# Fitting a helical minibinder to methylglyoxal synthase

This site on methylglyoxal synthase from Cellvibrio japonicus mixes greasy side chains with charges and exposed backbone. A binder must cover the nonpolar surface without stranding polar groups away from water. Ours has 88 residues and three helices.

Target sequence: MEYKQSPLPANKAIALVAHDNKKQDLLAWCRKHLDALRHHQLMATGTTGALIERETGLAIHKLISGPLGGDQQVGALITEGKVDMLVFFWDPFEPMPHDPDVKALLRIAAVWNIPVACNQVSADFMVASPCFSTPVERLIPDYAAYMARRAQGN

Starting binder: GSEYVNSPEGIAKKKILLELLRNMMRSFRRFIKALEASPNEFIMDEDIIELLFEFLYYHVKFFRNLIEWFGDDFQIVFDYLEDIYLNE

In silico complex, binder last:
Amino acid sequence: MEYKQSPLPANKAIALVAHDNKKQDLLAWCRKHLDALRHHQLMATGTTGALIERETGLAIHKLISGPLGGDQQVGALITEGKVDMLVFFWDPFEPMPHDPDVKALLRIAAVWNIPVACNQVSADFMVASPCFSTPVERLIPDYAAYMARRAQGN
Amino acid sequence: GSEYVNSPEGIAKKKILLELLRNMMRSFRRFIKALEASPNEFIMDEDIIELLFEFLYYHVKFFRNLIEWFGDDFQIVFDYLEDIYLNE
Repeated sequence: MEYKQSPLPANKAIALVAHDNKKQDLLAWCRKHLDALRHHQLMATGTTGALIERETGLAIHKLISGPLGGDQQVGALITEGKVDMLVFFWDPFEPMPHDPDVKALLRIAAVWNIPVACNQVSADFMVASPCFSTPVERLIPDYAAYMARRAQGN
Repeated sequence: GSEYVNSPEGIAKKKILLELLRNMMRSFRRFIKALEASPNEFIMDEDIIELLFEFLYYHVKFFRNLIEWFGDDFQIVFDYLEDIYLNE
């Protein structure tokens, strides 16, 4: 697999995602870090975005709501280079019928080599990092070259 | 607005979007199934990558057309199509 440079910018596009019983934890984290978050492009699923915007005044780009819109849309945006960081608070102790969406989103984020925080402590480490507000060098797989070789060989 | 949504042209476009949604969801399920069947959950092999790109193709096409064709009404149309899809 060939790799290419695809740096993350200083002003990050940050996706904020929480399942229902984690939305208050995500809100508390946003309150704790208001000053740092204001410098970034924040996006969230509709109900989570509405909650955070109402309670903190942060500007939130609201993604399409509904069971087919949220996590899948975030995944697609990651692959398009439109998400630079993912804060995704999900509950590993609650069985959910669509848990495959969590696995897919986390795997996509790993492949596109973006920082991910799935709990409050990890998200605190993100904000504390000098990298939170500076450009970050990033290597990602060169999928365009990969797909081109497959089309030629297949 | 809502008048276009229920016009003959709007109805035809909703049918196109519904088929794109079906293909998008089918490709996503195949991608997830392939991930779950993989002996190493951290490896993206060539077949899994192709399923992901098939999903992305339909995802981009569905949402771009939805917003372009229905503008400010896109959420109403999306909710309608999602309801149809989930109750099939």

Every structure and effect here comes from computational prediction, not measurement. Each round mutates the parent sequence, meaning the best binder so far. Residues belong to the binder unless marked as the target's.

## Round 1: glutamine in place of Ile49, aspartate in place of Glu50

Both positions lie on helix 2, with no contacts to assign because the starting binder cannot be placed reliably. Engineered into it, the mutations tighten predicted binding and are kept. Asp50 hydrogen-bonds to target Tyr146, while Gln49 only grazes target Met1 and Tyr146. The shorter acid may help anchor the helix.

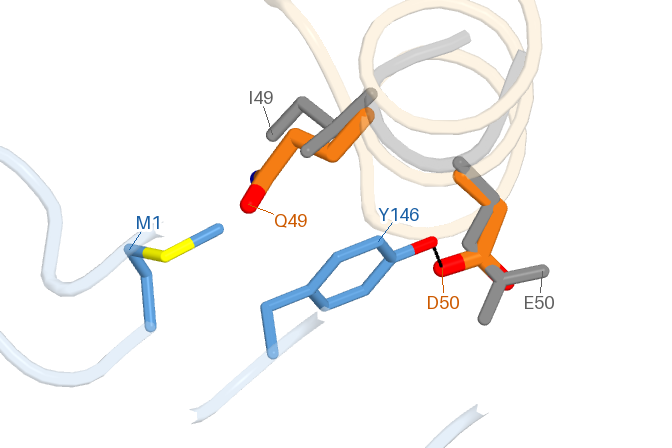
Gln49 and Asp50 near target Met1 and Tyr146, with the old binder overlaid (old side chains gray, new orange, target blue). Dashes in these pictures mark polar contacts in a single prediction; only those that persist from model to model count as bonds in the text.

## Round 2: histidine in place of Ile32, leucine in place of Phe53

Ile32, on helix 1, rests on target Pro100; Phe53 contacts target Met1, Trp112, Tyr143 and Tyr146. Under these mutations, modelled binding is worse. His32 keeps its contact, but Leu53 reaches only the tyrosines, suggesting that this aromatic patch prefers a broad ring.

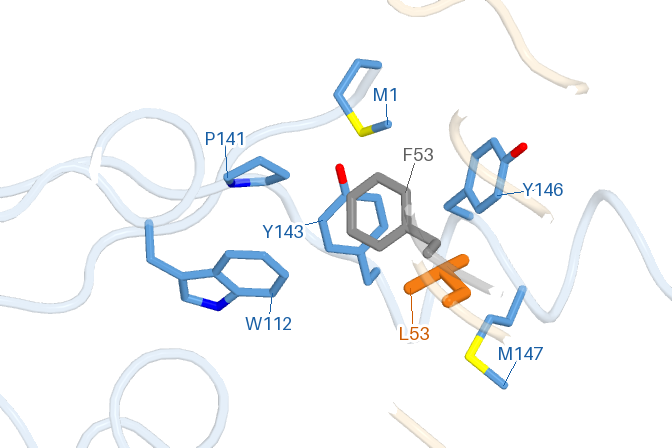
Leucine replacing Phe53, with target Met1, Trp112, Pro141, Tyr143, Tyr146 and Met147.

## Round 3: leucine in place of Val60, isoleucine in place of Glu82

Val60 sits against target Ala76, Thr79 and Glu80. Glu82, on helix 3, covers target Pro67 and Leu68, hydrogen-bonding to the latter's backbone. Put simply, this binder is predicted to stick far less tightly. No reliable pose remains; crowding at 60 or poor loop fit at 82 could be responsible.

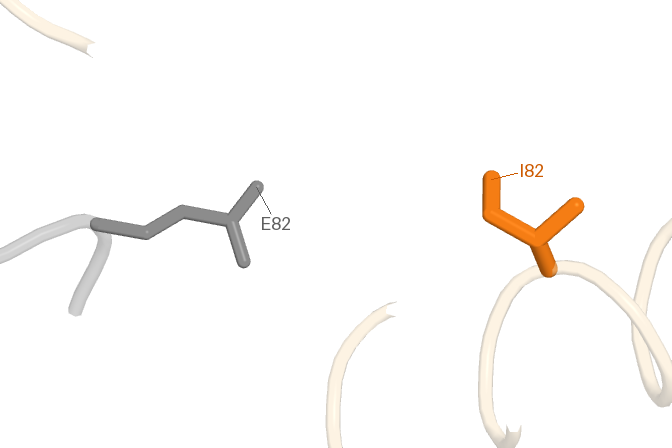
Isoleucine replacing Glu82, with the old binder overlaid and no target residues drawn.

## Round 4: tryptophan in place of Ile32, tyrosine in place of Val60

Ile32 meets target Pro100, and Val60 the patch around target Ala76. The variant's computed affinity comes out far behind the parent's. Its placement is uncertain, but either ring may be too bulky for the available space.

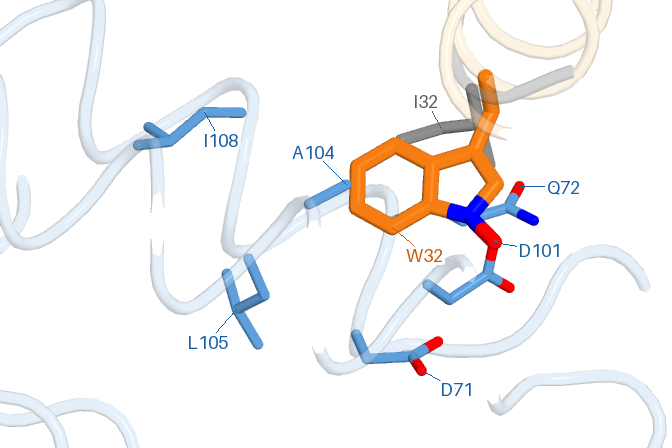
Tryptophan replacing Ile32, overlaid, with target Asp71, Gln72, Asp101, Ala104, Leu105 and Ile108.

## Round 5: threonine in place of Phe63, leucine in place of Tyr85

Phe63 spans target Ile64, Gln72 and Gln73, while Tyr85 leans on target Leu68. Together, the mutations greatly loosen predicted binding. No trustworthy contacts emerge, perhaps because losing both rings removes too much packing surface.

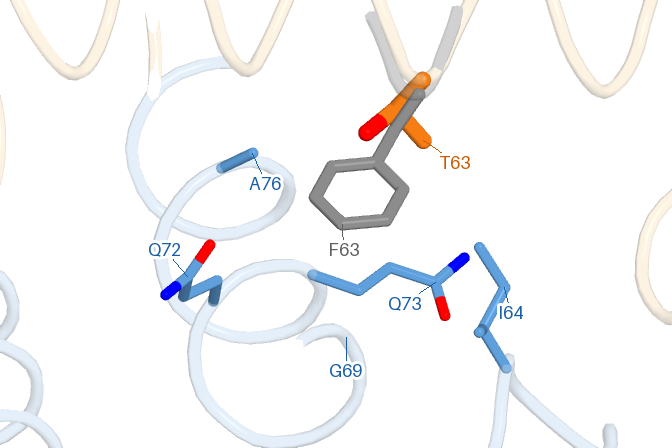
Threonine replacing Phe63, with target Ile64, Gly69, Gln72, Gln73 and Ala76.

## Round 6: histidine in place of Phe63, threonine in place of Ile67

Phe63 covers target Ile64, Gln72 and Gln73; a turn away, Ile67 brushes that same Gln73. Under this pair, predicted binding is worse. Thr67 still only brushes, and His63 trades target Ile64 for Ala76. A polar ring probably suits the greasy isoleucine less well.

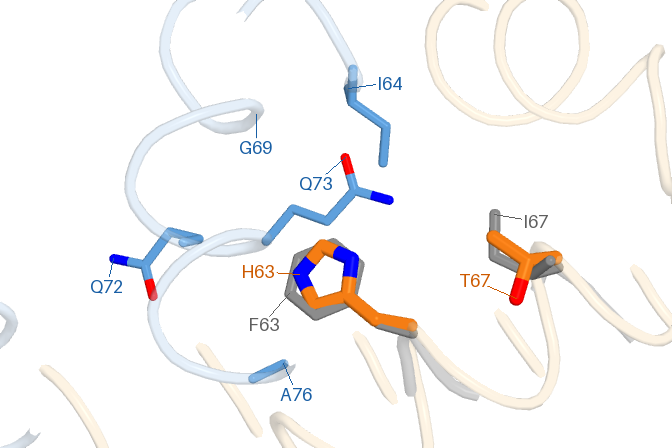
His63 and Thr67, with target Ile64, Gly69, Gln72, Gln73 and Ala76.

## Round 7: histidine in place of Glu36, methionine in place of Tyr85

Glu36 forms a salt bridge with target Lys103, and Tyr85 covers target Leu68. The mutated binder is expected to stick much less tightly and has no dependable pose. Tyr85 is also replaced in round 5, which hints that its ring matters, though neither round isolates it.

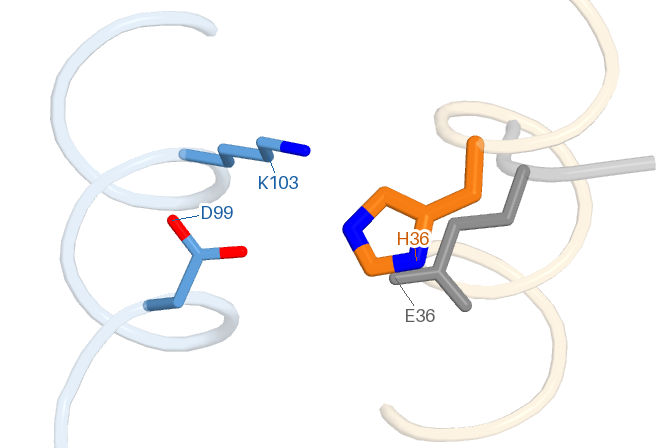
Histidine replacing Glu36, with target Asp99 and Lys103.

## Round 8: methionine in place of Phe28, glutamine in place of His59

Phe28 touches target Gln72, Pro100 and Ala104; His59 hydrogen-bonds to that Gln72. Predicted affinity comes out far ahead, and both mutations join the parent sequence. Gln59 keeps the bond and adds others to the backbone of target Gln72 and Ala76. Met28 settles on target Pro100, Asp101 and Ala104. Flexible chains plausibly fit here better than rings, with the amide satisfying polar groups.

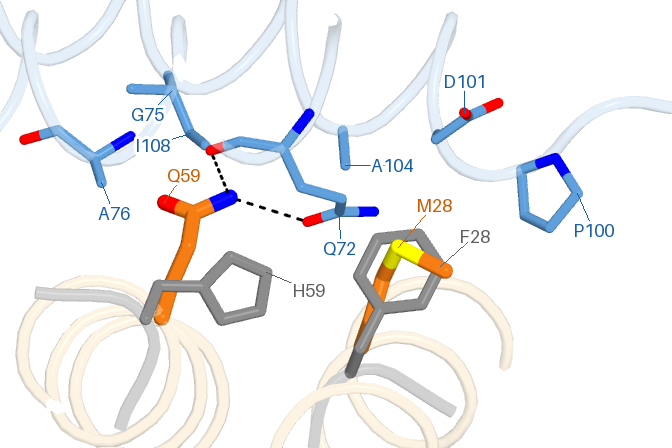
Gln59 and Met28, with target Gln72, Gly75, Ala76, Pro100, Asp101, Ala104 and Ile108.

## Round 9: glutamine in place of Leu35, methionine in place of Phe55

Leu35 lies along target Arg107, and Phe55 against target Ala104 and Ile108. Built into the parent sequence, the mutations loosen modelled binding. Met55 retains both partners, but Gln35 hardly reaches the arginine, whose hydrocarbon stem may prefer a nonpolar neighbor.

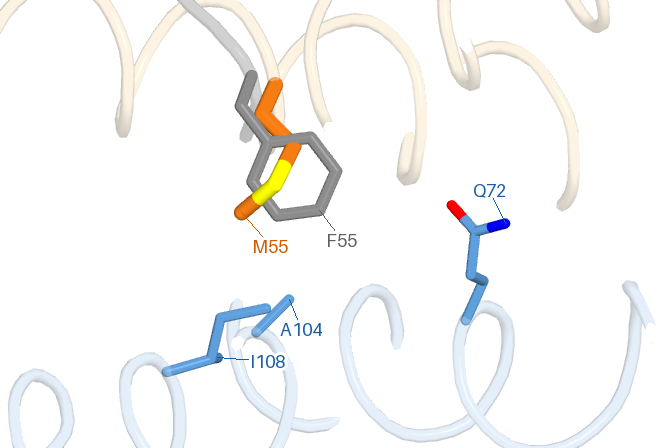
Methionine replacing Phe55, with target Gln72, Ala104 and Ile108.

## Round 10: glutamine in place of Glu36, threonine in place of Glu82

Glu36 pairs with target Lys103, and Glu82 holds target Pro67 and Leu68. With both acids replaced, computed binding is worse. Gln36 touches the lysine without a salt bridge, and Thr82 only skims the loop, probably being too short to cover it.

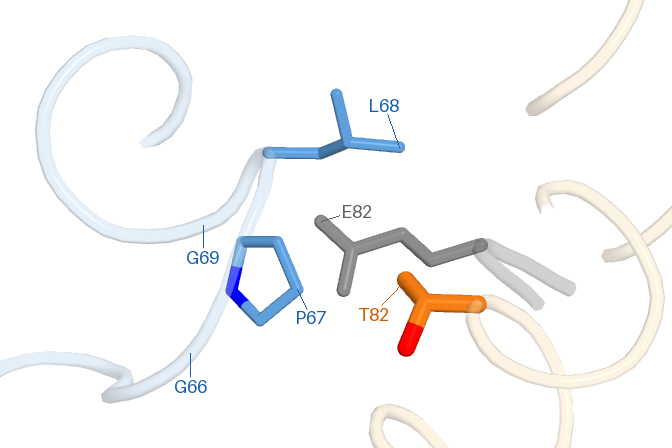
Threonine replacing Glu82, with target Gly66, Pro67, Leu68 and Gly69.

## Round 11: tryptophan in place of Phe53, tyrosine in place of Glu54

Phe53 contacts target Met1, Tyr143 and Tyr146; Glu54 pairs with target Arg150. This binder is predicted to stick about as before, so the parent stays. Trp53 adds target Trp112, Pro141 and Met147, while Tyr54 exchanges the salt bridge for hydrogen bonds to target Arg150 and Asn154. Packing lost at Met28 and Leu52 may offset these gains.

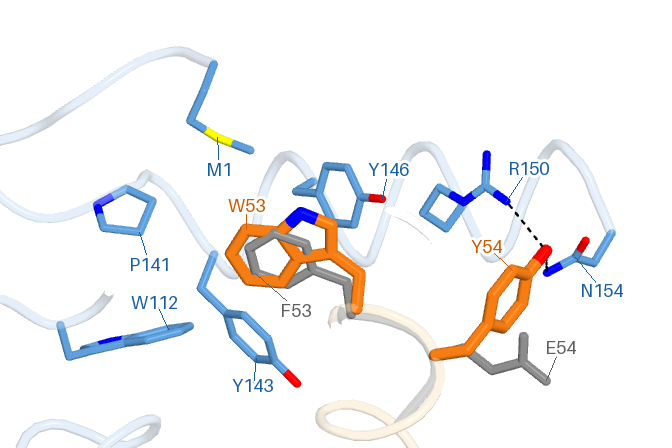
Trp53 and Tyr54, with target Met1, Trp112, Pro141, Tyr143, Tyr146, Arg150 and Asn154.

## Round 12: leucine in place of Met28, isoleucine in place of Phe78

Met28 meets target Pro100, Asp101 and Ala104; Phe78 spans target Ile64, Leu68 and Gly69. Modelled affinity falls behind the parent's. Leu28 makes only glancing contacts, and Ile78 keeps just target Ile64. Both branched replacements seem to lack reach.

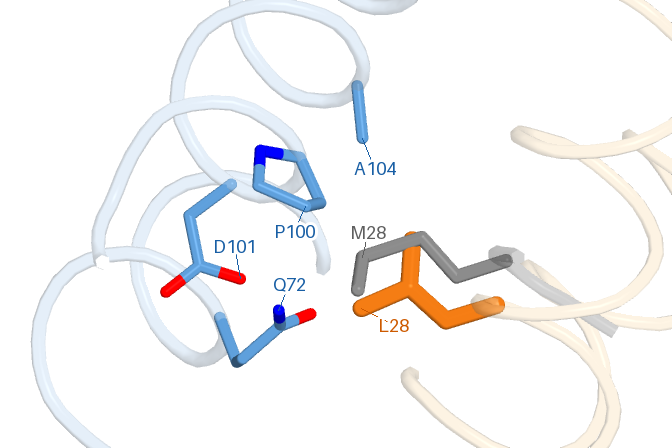
Leucine replacing Met28, with target Gln72, Pro100, Asp101 and Ala104.

## Round 13: serine in place of Met25, histidine in place of Gln75

Met25 grazes target Leu68 and Gln72, while Gln75 hydrogen-bonds to the backbone of target Ser65. The mutations loosen predicted binding. Ser25 makes no lasting contact, and His75 shifts to target Ile64 without the bond. Losing methionine's nonpolar bulk could matter at least as much as losing that bond.

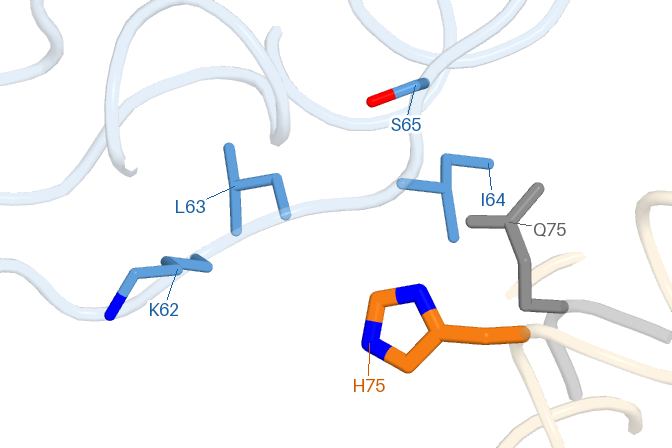
Histidine replacing Gln75, with target Lys62, Leu63, Ile64 and Ser65.

## Round 14: asparagine in place of Phe55, isoleucine in place of Phe74

Phe55 covers target Ala104 and Ile108, and Phe74 touches target Ile64. Under these mutations, predicted binding is far worse, leaving no credible pose. A small amide facing a nonpolar patch is a plausible cause, although Ile74 may contribute.

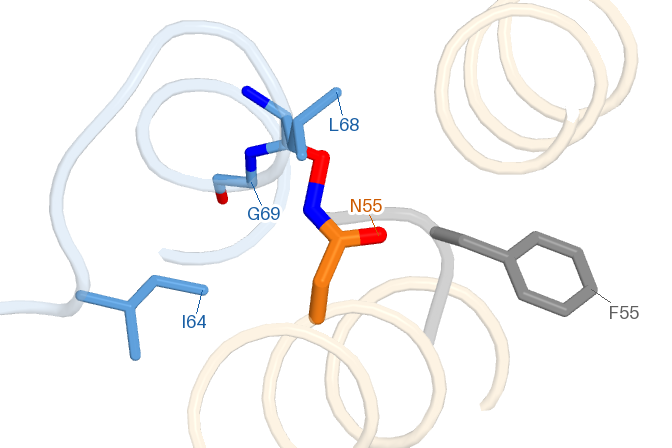
Asparagine replacing Phe55, overlaid, with target Ile64, Leu68 and Gly69.

## Round 15: tryptophan in place of Phe31, phenylalanine in place of Leu52

Phe31 rests on target Arg107, and Leu52 on target Val111. The binder is expected to stick slightly more tightly, and both mutations carry forward. Trp31 adds target Ala104 and Phe52 adds target Ile108, which Phe55 relinquishes. The larger rings may partly fill space and partly displace existing packing.

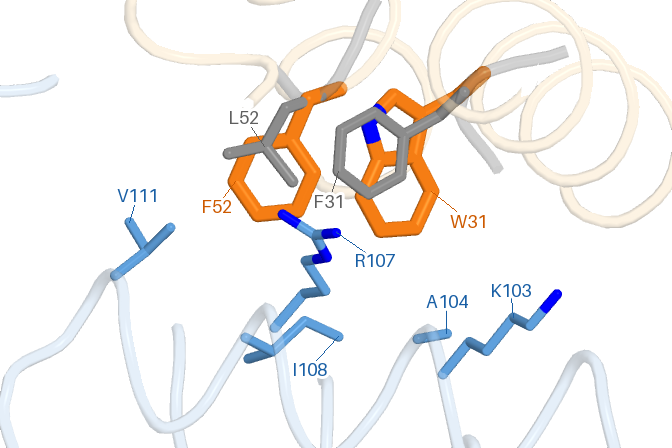
Trp31 and Phe52, with target Lys103, Ala104, Arg107, Ile108 and Val111.

## Round 16: methionine in place of Gln75, tyrosine in place of Glu82

Gln75 and Glu82 hydrogen-bond to the target backbone at Ser65 and Leu68, respectively. Computed affinity comes out about even, and the parent stays. Both bonds disappear, but Met75 contacts target Leu63 and Tyr82 target Leu68. Packing by long side chains can apparently substitute.

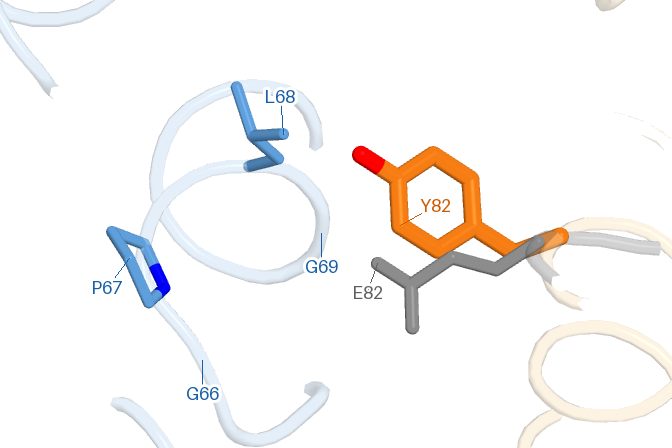
Tyrosine replacing Glu82, with target Gly66, Pro67, Leu68 and Gly69.

## Round 17: aspartate in place of Glu36, alanine in place of Phe74

Glu36 pairs with target Lys103, and Phe74 leans on target Ile64. Engineered into the parent sequence, the mutations tighten predicted binding and are kept. Both new residues scarcely reach those partners, so their own contacts do not explain the gain. The binder may resettle: Leu66 now meets target Ile64, Met25 target Leu68, and Phe52 target Arg107.

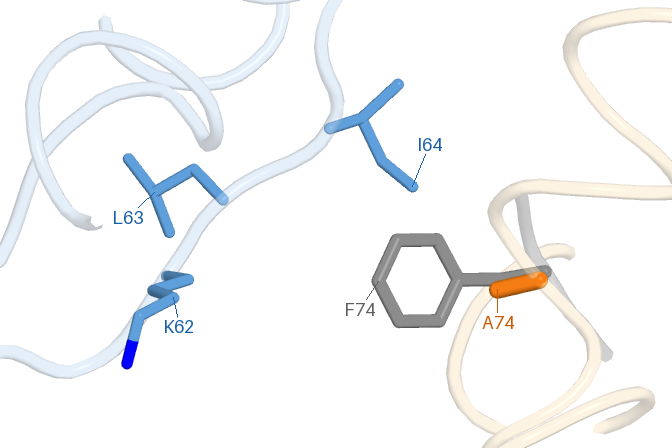
Alanine replacing Phe74, with target Lys62, Leu63 and Ile64.

## Round 18: glutamine in place of Met28, leucine in place of Phe78

Met28 touches target Pro100; Phe78 covers target Ile64, Leu68 and Gly69. Under this pair, modelled binding is worse. Gln28 hydrogen-bonds to target Gln72 instead, and Leu78 retains only target Ile64. The new bond probably cannot repay the lost nonpolar contact.

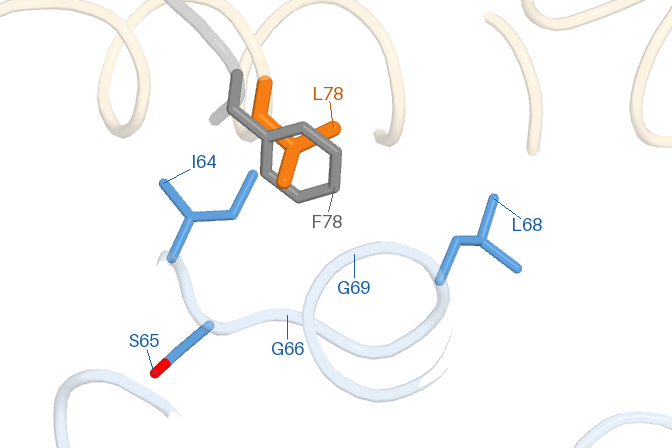
Leucine replacing Phe78, with target Ile64, Ser65, Gly66, Leu68 and Gly69.

## What this target wants

The best design comes from round 17, with predicted binding far better than the start's. It carries Met28, Trp31, Asp36, Gln49, Asp50, Phe52, Gln59 and Ala74.

Final binder: GSEYVNSPEGIAKKKILLELLRNMMRSMRRWIKALDASPNEFIMDEDIQDLFFEFLYYQVKFFRNLIEWFGDDAQIVFDYLEDIYLNE

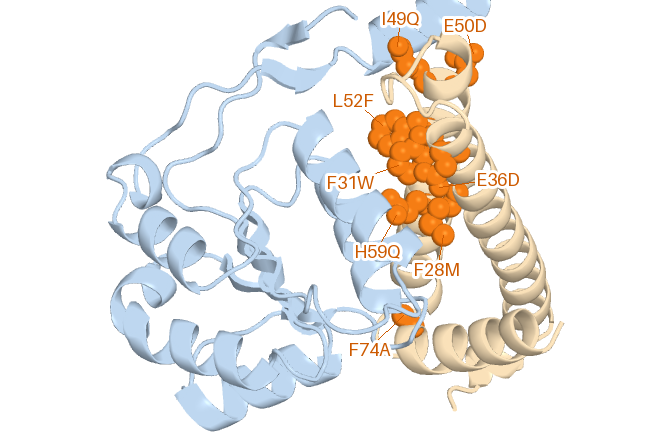
The final complex, with the target pale blue, the binder pale orange and mutated side chains as orange spheres.

The predictions favor a nonpolar face with well-placed polar anchors, centered on helix 2. There, Asp50 engages target Tyr146 and Arg150, Gln59 bonds to target Gln72 and Ala76, and Arg64 pairs with target Glu80. Around them belong aromatic rings at 52, 53, 55 and 63, leucine at 56 and a compact valine at 60.

On helix 1, they favor flexible methionine at 28 and a large ring at 31. On helix 3, rings at 78 and 85 and a long side chain at 82 cover the target's Leu68 loop. Neither the salt bridge at 36 nor the ring at 74 appears necessary.

They disfavor extra bulk at 60, polar replacements at 35, 55 and 63, and short or branched chains at 28, 78 and 82. Because the mutations all come in pairs, each single-position preference remains an inference.